Mutating a nanobody against a bacterial RelE/ParE family toxin

The target is a bacterial type II toxin-antitoxin system toxin of the RelE/ParE family: MVQVHISRPAEADLEHIFAVSLERWGEDGRARYLALVKAAFHAIASDPKGPTTRDRSALLAGTRSLHLRHVPGDHRVRDPVHVIFYRAGRASVEIVRVLHERMDPGDHLPRPSSRRRARRR

The starting binder is a nanobody (VHH) of 116 residues: EVQLVESGGGLVQPGRSLTLSCAASGFKIFPSAVGWYRQAPGKQRELVAAIDGGSITYADSVKGRFTISRDNAKNSIYLQMNSLRPEDTALYYCAARNLLIDQSYWGQGTQVTVSS

Predicted starting complex, target first:
């Protein structure tokens, strides 16, 4: 198992997710969602290219994703809606973003070292 | 470069108050579990106070006298210590644990000495 690092943008994502979880479902709900996310990080660290993960290289080179609905085990979380975007290296996994499934990941992933994609408001 | 830096220790008389501060850098402290521990000479390090989510825990010996708090915007943790007693004399450590990756971080400690 490799070490997991959480990027600063992913930390902000998680802070928001858990604040919302606490507000909507109380401490017990927040704790269950935190346990689910922790299990997802463990699954990614154990098998970064496992069958429930997706190749996202078209969005950002070397990036993969895991939807929380596909995390194995009974986590007692009704209808999880977040997707973890990550990059796997030799010794570590970096969590890049944690986005709501309805978000367009192209709008939220870090830009590669080349030019940013052209966009209008 | 994760760092926890304590401040606010010192020499105080019994019955007085002291506030410890702990500044974190290199990670956000929310949603981590955060706390204060202390170690007197010749004794084991013991939990003083902790925040884990919405739950706060105090050692029995400090309940009603000590209050832990945190300021997520400043990435800081505080320990208000009232009605200090000589047995509170110890090296006080700030600690944080990132619950998502099971990684713990410790400060260098700040000395609190309660003596006449």
């Amino acid at each position: 198992m490799v070490q997991v690092h959480i990027s600063r943008p992913a930390e902000a994502d998680l802070e928001h997710i858990f604040a919302v979880s606490l507000e909507r479902w109380g401490e017990d709900g927040r704790a269950r969602y935190l346990a689910l996310v922790k299990a997802a990080f463990h699954a990614i660290a154990s098998d970064p290219k496992g069958p429930t993960t997706r190749d996202r290289s078209a969005l950002l080179a070397g990036t993969r994703s895991l939807h929380l609905r596909h995390v194995p085990g009974d986590h007692r979380v009704r209808d999880p809606v977040h997707v973890i975007f990550y990059r796997a290296g030799r010794a570590s996994v970096e969590i890049v973003r944690v986005l709501h499934e309805r978000m367009d990941p192209g709008d939220h992933l870090p830009r590669p070292s080349s030019r940013r994609r052209a966009r209008r408001r | 470069e994760v760092q926890l830096v304590e401040s606010g220790g010192g020499l105080v008389q019994p019955g007085r108050s002291l506030t410890l501060s702990c500044a974190a850098s290199g990670f956000k402290i929310f949603p981590s579990a955060v706390g204060w521990y202390r170690q007197a000479p010749g004794k084991q390090r013991e939990l003083v106070a902790a925040i884990d989510g919405g739950s706060i825990t105090y050692a029995d010996s400090v309940k009603g006298r000590f209050t832990i708090s945190r300021d997520n915007a400043k990435n800081s943790i505080y320990l208000q210590m009232n009605s200090l007693r000589p047995e509170d004399t110890a090296l006080y450590y700030c600690a944080a644990r990132n619950l998502l990756i099971d990684q713990s971080y410790w400060g260098q400690g700040t000395q609190v000495t309660v003596s006449s």

The site is mostly helical. Target L14, F18, L34, V37 and F41 form a hydrophobic surface that continues onto a strand at V4 and I6, bordered by acidic E11, E15 and E27 and basic R8, R30 and K38. Numbering is sequential along each chain and follows no antibody scheme.

In the starting complex, CDR3 sets L100 against the hydrophobic surface and I101 against the strand, while D102 forms a salt bridge with target K38. In CDR1, F30 and P31 rest on target F18. Backbone hydrogen bonds link binder K28 to target E11, and G54 of CDR2 to target E27. All structures here are predictions, and every binding outcome is computed from them rather than measured.

Each step mutates the best design so far, called the parent sequence. Step 1 makes N98->V/L99->Q in CDR3, and predicted binding is reduced. N98 only grazes target I6, and L99 grazes target L34 and K38, so their contacts explain little. The variant cannot be placed reliably on the target, leaving its new contacts unknown.

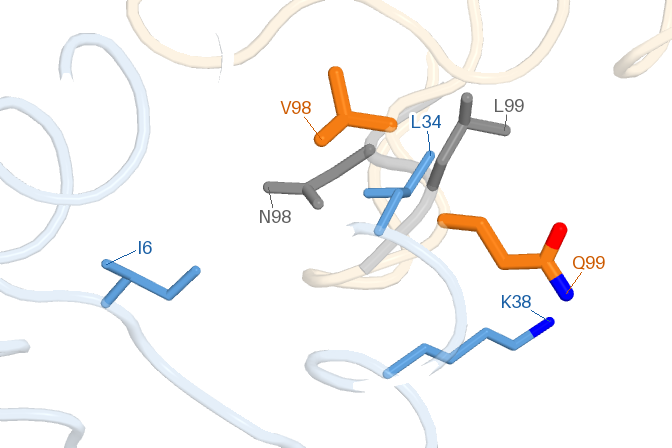
N98->V/L99->Q near target I6, L34 and K38, with old side chains in gray, new ones in orange and target residues in blue. In every panel, a dashed line is a polar contact in that particular model; the text goes by what most predictions agree on, which may be fewer bonds.

Step 2, F30->R/N98->H, is predicted to be harmful. Binder F30 lies against target E15 and F18. Arginine could in principle pair with the glutamate, but it gives up aromatic packing, and no dependable pose emerges. The histidine may share the blame.

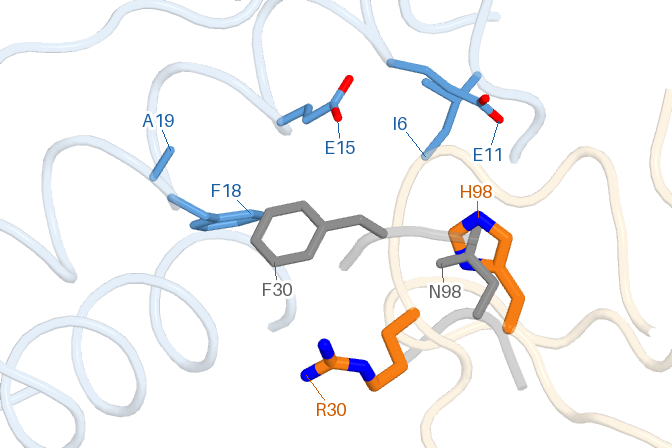
F30->R/N98->H among target I6, E11, E15 and F18.

Step 3 makes F27->R/K28->R in CDR1, and predicted binding is improved. Where F27 merely brushed target E11, R27 forms a salt bridge with it and a hydrogen bond to the backbone of target I6, despite the like charge of target R8 nearby. Position 28 trades its backbone hydrogen bond to E11 for a salt bridge with target E15, and binder P31 gains contact with target L34. Long, positive side chains appear to suit this acidic helix face. The variant becomes the parent sequence.

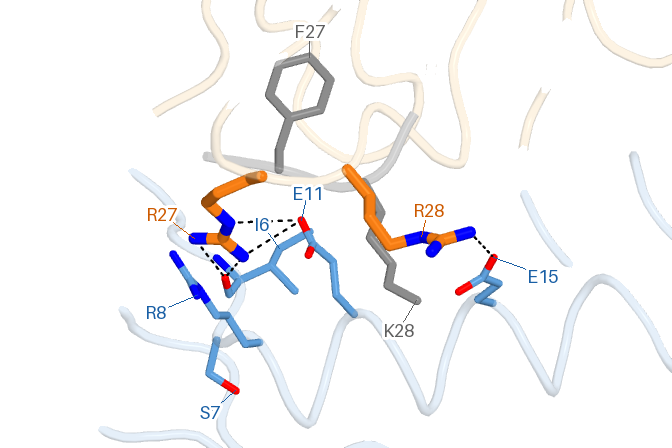
F27->R/K28->R beside target I6, R8, E11 and E15.

In step 4, R27->K/G53->K/D102->G reduces predicted binding. Lysine keeps the charge at binder position 27 but lacks arginine's forked hydrogen-bonding group, and glycine at 102 cannot form the salt bridge with target K38. Binder G53 sits at the edge of target E27 and R30, where a lysine would meet both charges. These effects cannot be separated.

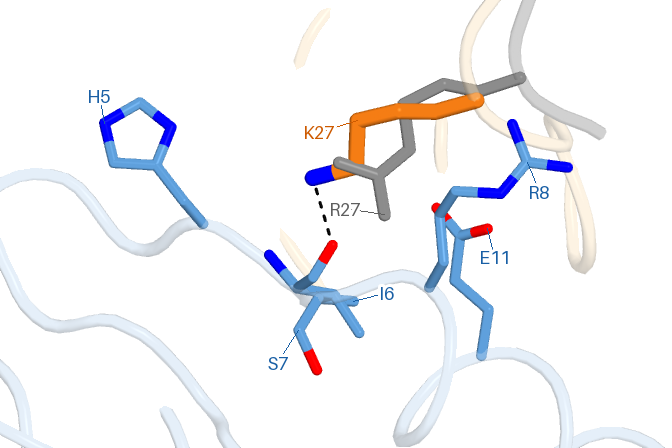
R27->K with target I6, S7, R8 and E11.

Step 5, the single mutation R28->H, is predicted to be harmful. Histidine is shorter than arginine and mostly uncharged at neutral pH, so it probably cannot maintain the salt bridge with target E15. Its actual placement is uncertain.

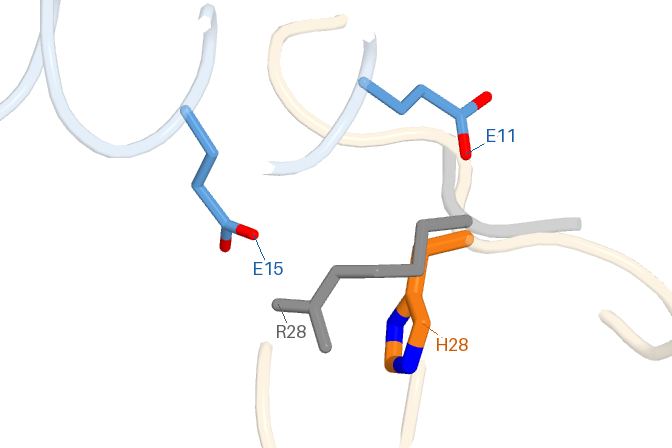
R28->H near target E11 and E15, with the variant laid onto the parent's pose.

With D102->W in step 6, predicted binding is greatly reduced. The aspartate pairs with target K38, whereas tryptophan is large and neutral. Either the missing charge or the added bulk could account for the loss.

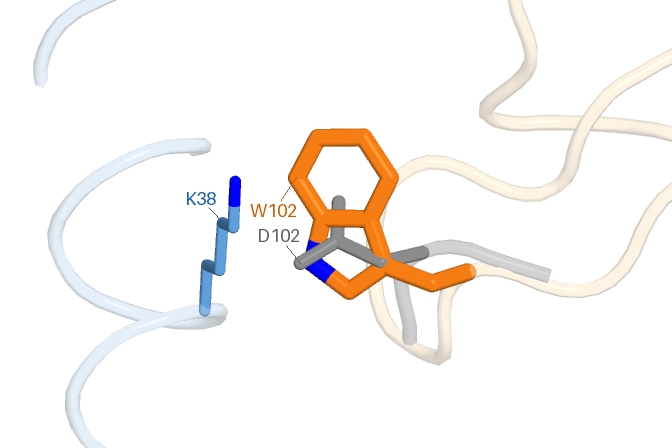
D102->W next to target K38.

Step 7 makes I101->Y, and predicted binding is reduced. Isoleucine fits against V4 and I6 on the target strand. The longer tyrosine, with its flat ring and polar tip, may match these aliphatic neighbours poorly, though the modelled complex is too uncertain to show how.

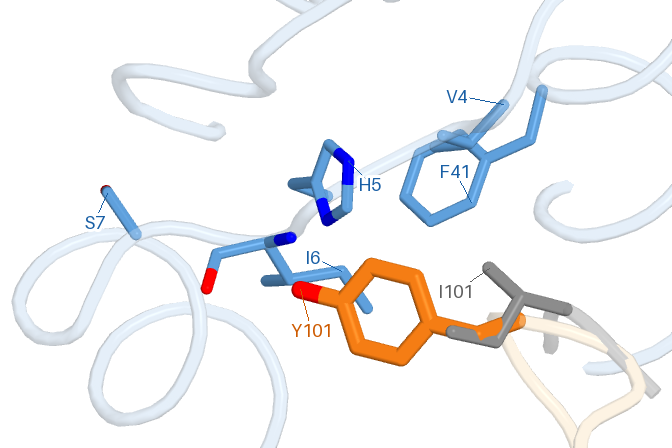
I101->Y overlaid on the parent's pose, near target V4, I6 and F41.

Step 8, R28->H/L100->V, is predicted to be very harmful. L100 sits at the centre of the interface, touching target I6, L14, F18, L34, V37, K38 and F41. The loss exceeds that of R28->H alone, which suggests that valine, although hydrophobic, is too short to fill this space.

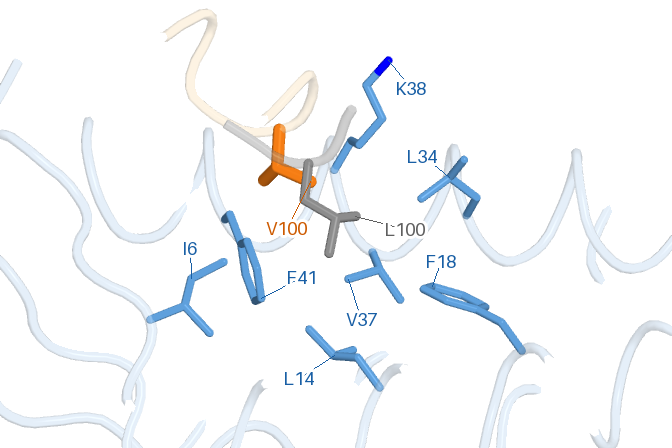
L100->V amid target I6, L14, F18, L34, V37, K38 and F41.

In step 9, D102->Q greatly reduces predicted binding. Glutamine is polar and far smaller than tryptophan, yet it too forfeits the salt bridge with target K38. Read together, the two substitutions point to the lost negative charge as the likely cause.

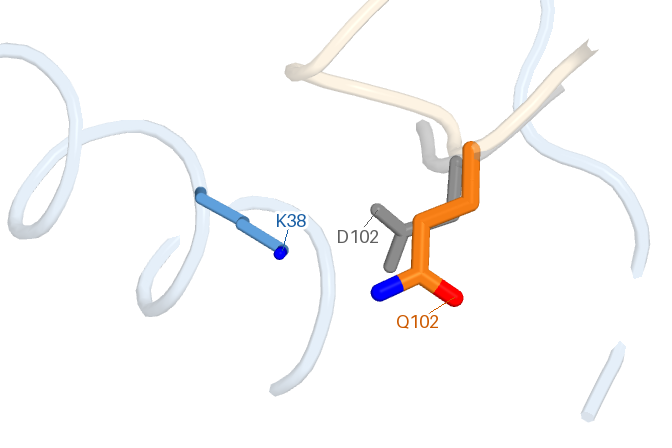
D102->Q beside target K38.

Step 10 changes all three loops with F30->M/G54->S/L99->Y, and predicted binding is reduced. The mutations remove the ring lying on target E15 and F18, restrict the glycine backbone that bonds to target E27, and enlarge the side chain resting on target L34. Any of these could be responsible.

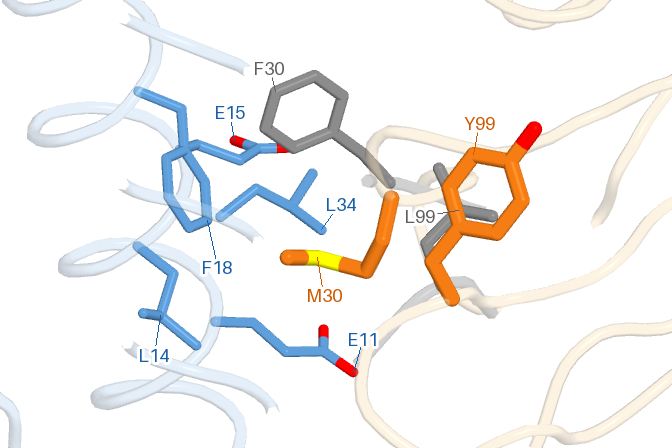
F30->M and L99->Y with target E15, F18 and L34.

Predicted binding is sharply reduced by R28->H/F30->K/G54->Q in step 11. Besides replacing the arginine paired with target E15, this puts a flexible, charged chain in place of the ring on target F18 and adds bulk near target E27. The result is worse than R28->H alone, so one or both of the other mutations probably contribute.

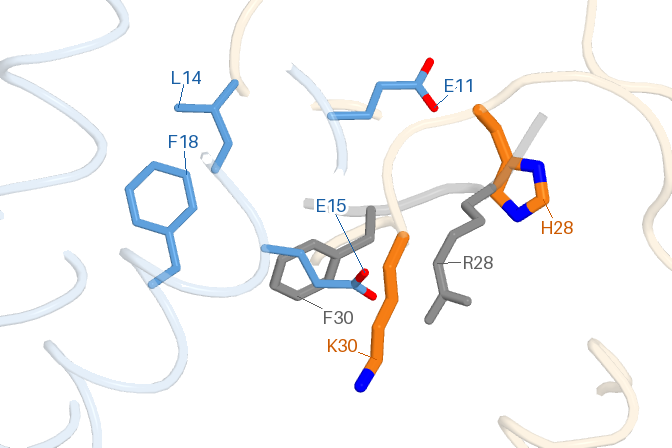
R28->H and F30->K facing target E11, L14, E15 and F18.

Step 12, R27->Y/G54->K/I101->M, is predicted to be very harmful. Tyrosine cannot reproduce the salt bridge with target E11, and methionine is more flexible than the isoleucine on target V4 and I6. Lysine at 54 might seem a match for target E27, but any such attraction fails to rescue the combination.

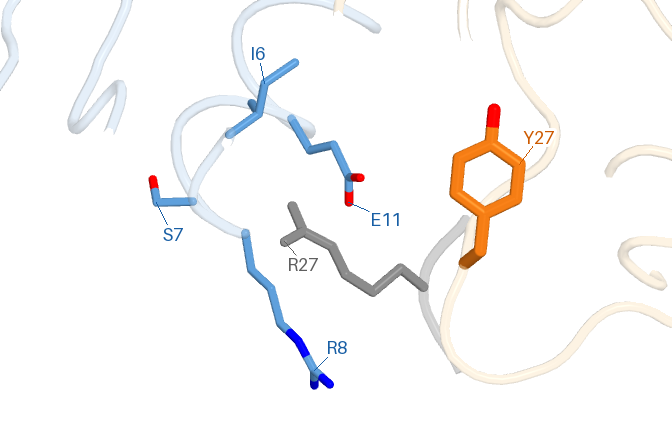
R27->Y superimposed on the parent's pose, near target I6, R8 and E11.

Step 13 makes R27->F/R28->K/R97->S, and predicted binding is reduced. F27 only skims target E11, and K28 leans on target E15 without a salt bridge. Binder F30 also loses its packing against E15, and L99 its packing against target L34. Serine at 97 removes a positive charge near target K38 but makes no lasting contact, and any relief seems too small to offset the lost CDR1 arginines.

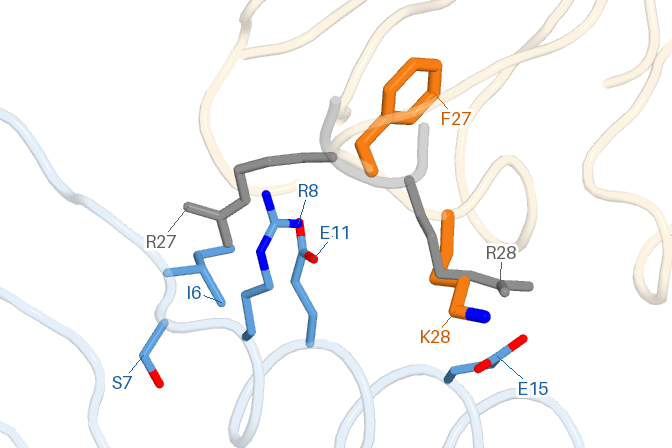
R27->F and R28->K beside target I6, R8, E11 and E15.

In step 14, L100->D greatly reduces predicted binding. In the parent's pose, this would bury a carboxylate among target I6, L14, F18, L34, V37 and F41. The likely cost is twofold: leucine's packing disappears, and a charged group must shed its water.

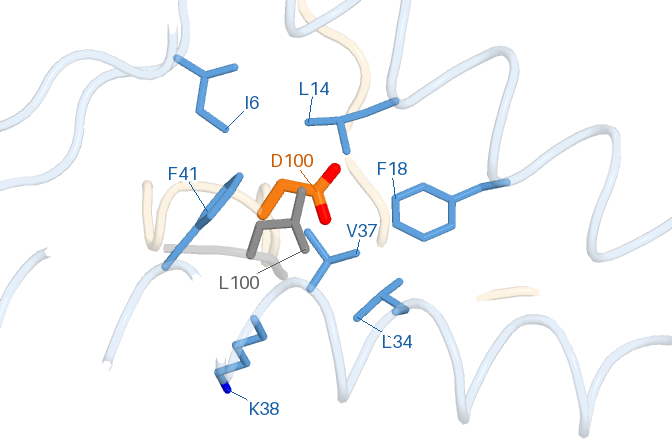
L100->D laid onto the parent's pose, among target I6, L14, F18, L34, V37 and F41.

Step 15, R28->D/L100->F, is predicted to be strongly harmful. Aspartate at 28 would repel target E15, the arginine's former partner. Phenylalanine keeps position 100 hydrophobic but may be too broad for the space, although the charge reversal prevents a separate verdict on it.

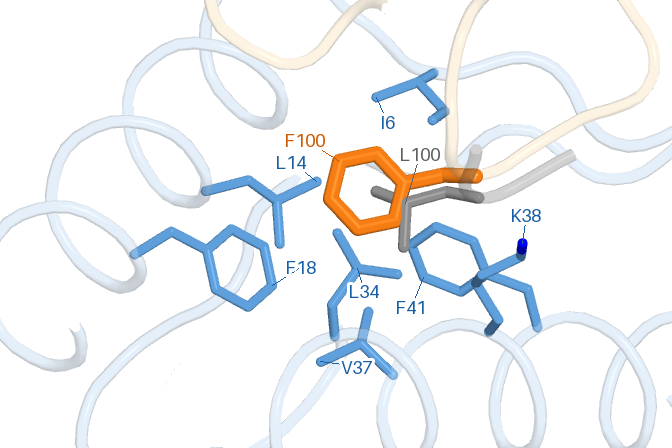
L100->F with target I6, L14, F18, L34, V37 and F41.

With R27->N/L100->Y/I101->W in step 16, predicted binding is greatly reduced. Asparagine lacks the reach and charge that arginine brings to target E11. In CDR3, large aromatics replace the aliphatic residues fitted to the target's helices and strand, and plausibly crowd the site.

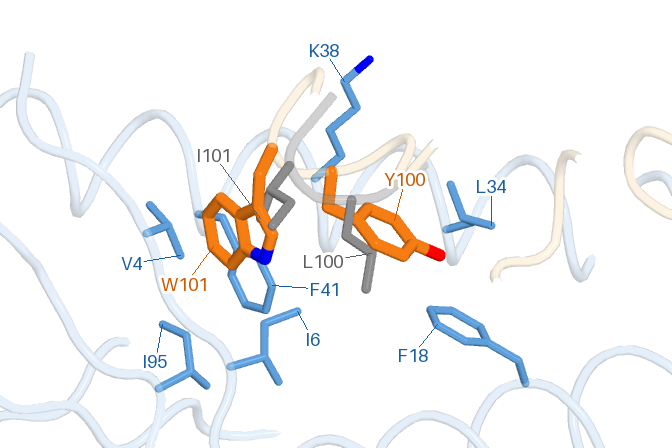
L100->Y and I101->W overlaid on the parent's pose, near target V4, I6, F18, L34 and F41.

Step 17 makes R27->N/L99->Q/L100->W, which is predicted to be very harmful. It removes the charge paired with target E11, makes the residue on target L34 polar, and puts the largest side chain at the hydrophobic centre. Without a trustworthy pose, overfilling remains only one possible cause.

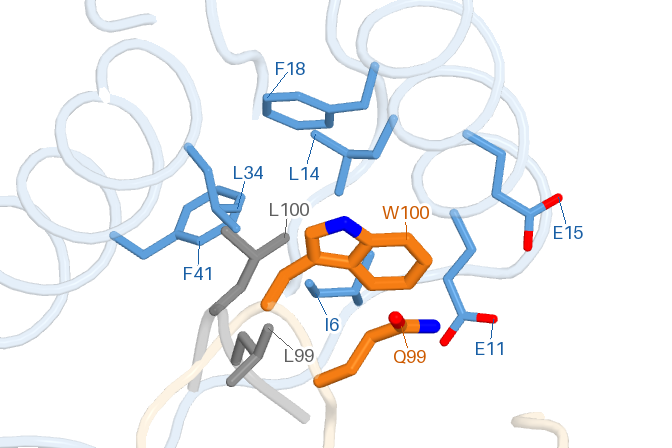
L99->Q and L100->W among target I6, L14, F18, L34 and F41.

Step 18 makes R27->F/P31->A/Q103->E, and predicted binding is greatly improved. Q103 had no consistent partner, whereas E103 forms a hydrogen bond with target Q3, extending the interface along the strand. P31 pressed on target F18 and L34, while the smaller A31 just grazes target R30 and L34. Binder R28 and F30 now both lie against target E11, and R28 adds a backbone hydrogen bond to it, so removing proline may let CDR1 settle more closely.

Meanwhile, F27 gives up the arginine's bonds to target I6 and E11, and binder L99 slips away from target L34. The gain therefore probably comes from A31, E103 or both. This variant becomes the parent sequence.

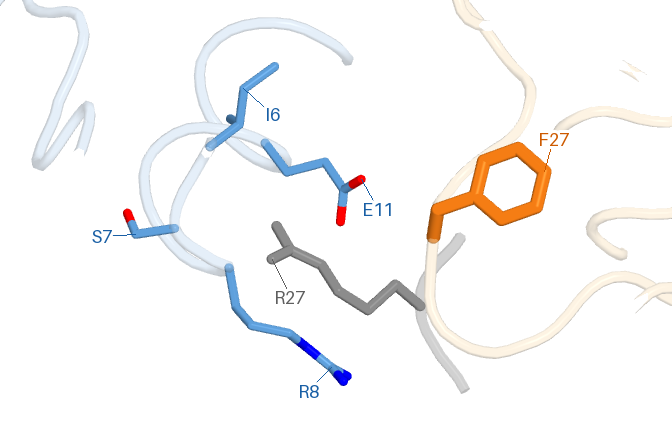
R27->F near target I6, S7, R8 and E11.

Step 19, F27->R, is predicted to be helpful. The salt bridge with target E11 and the hydrogen bond to the backbone of target I6 return, as does the packing of binder L99 against target L34. This single mutation isolates the benefit of arginine over phenylalanine, even beside target R8, and implies that step 18 gained in spite of R27->F. The arginine is kept.

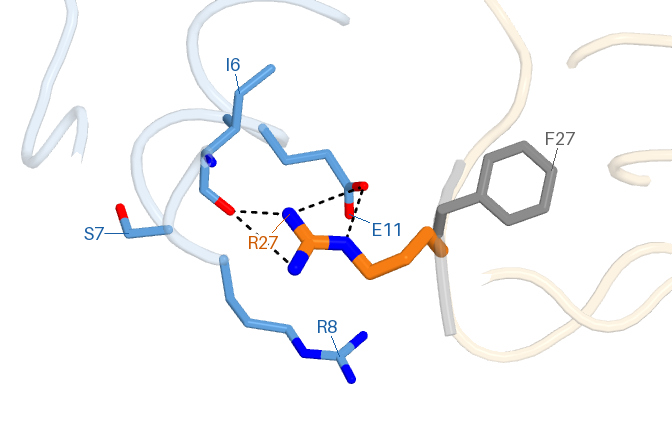
F27->R near target I6, S7, R8 and E11.

The best design overall carries F27->R/K28->R/P31->A/Q103->E. Its interface is modelled with confidence, and its predicted binding is greatly improved over the start. Its sequence is: EVQLVESGGGLVQPGRSLTLSCAASGRRIFASAVGWYRQAPGKQRELVAAIDGGSITYADSVKGRFTISRDNAKNSIYLQMNSLRPEDTALYYCAARNLLIDESYWGQGTQVTVSS

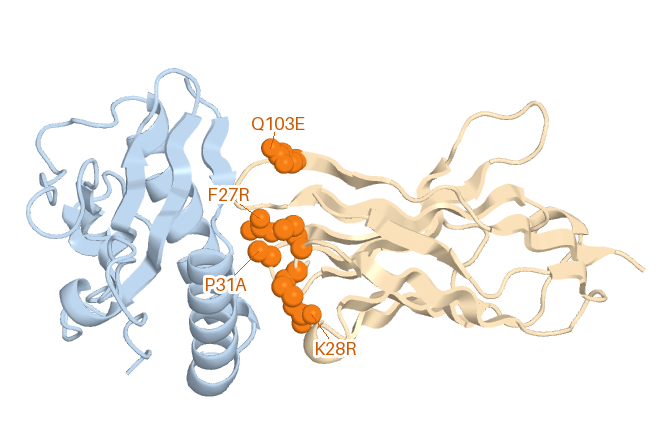
The whole final complex, with the target in pale blue, the binder in pale orange and side chains that differ from the start as orange spheres.

Against this target, the predictions favor an aliphatic centre flanked by matched charges. Binder position 100 is best served by leucine, which in the final complex meets target I6, L34, V37, K38 and F41, with I101 alongside on target V4 and I6. Position 102 appears to need a negative charge for target K38. In CDR1, arginines at 27 and 28 pair with target E11 and E15, while F30 covers target L14 and F18. Alanine at 31 and glutamate at 103, which reaches target Q3, are favored as a pair, with their separate shares unknown.

The clearest things to avoid in the binder are aspartate at 100, a neutral residue at 102, tyrosine at 101 and histidine at 28. Variants that shrink or enlarge the side chain at 100, or replace F30, G54 or L99, are also predicted to bind less well, though that evidence comes only from combined mutations.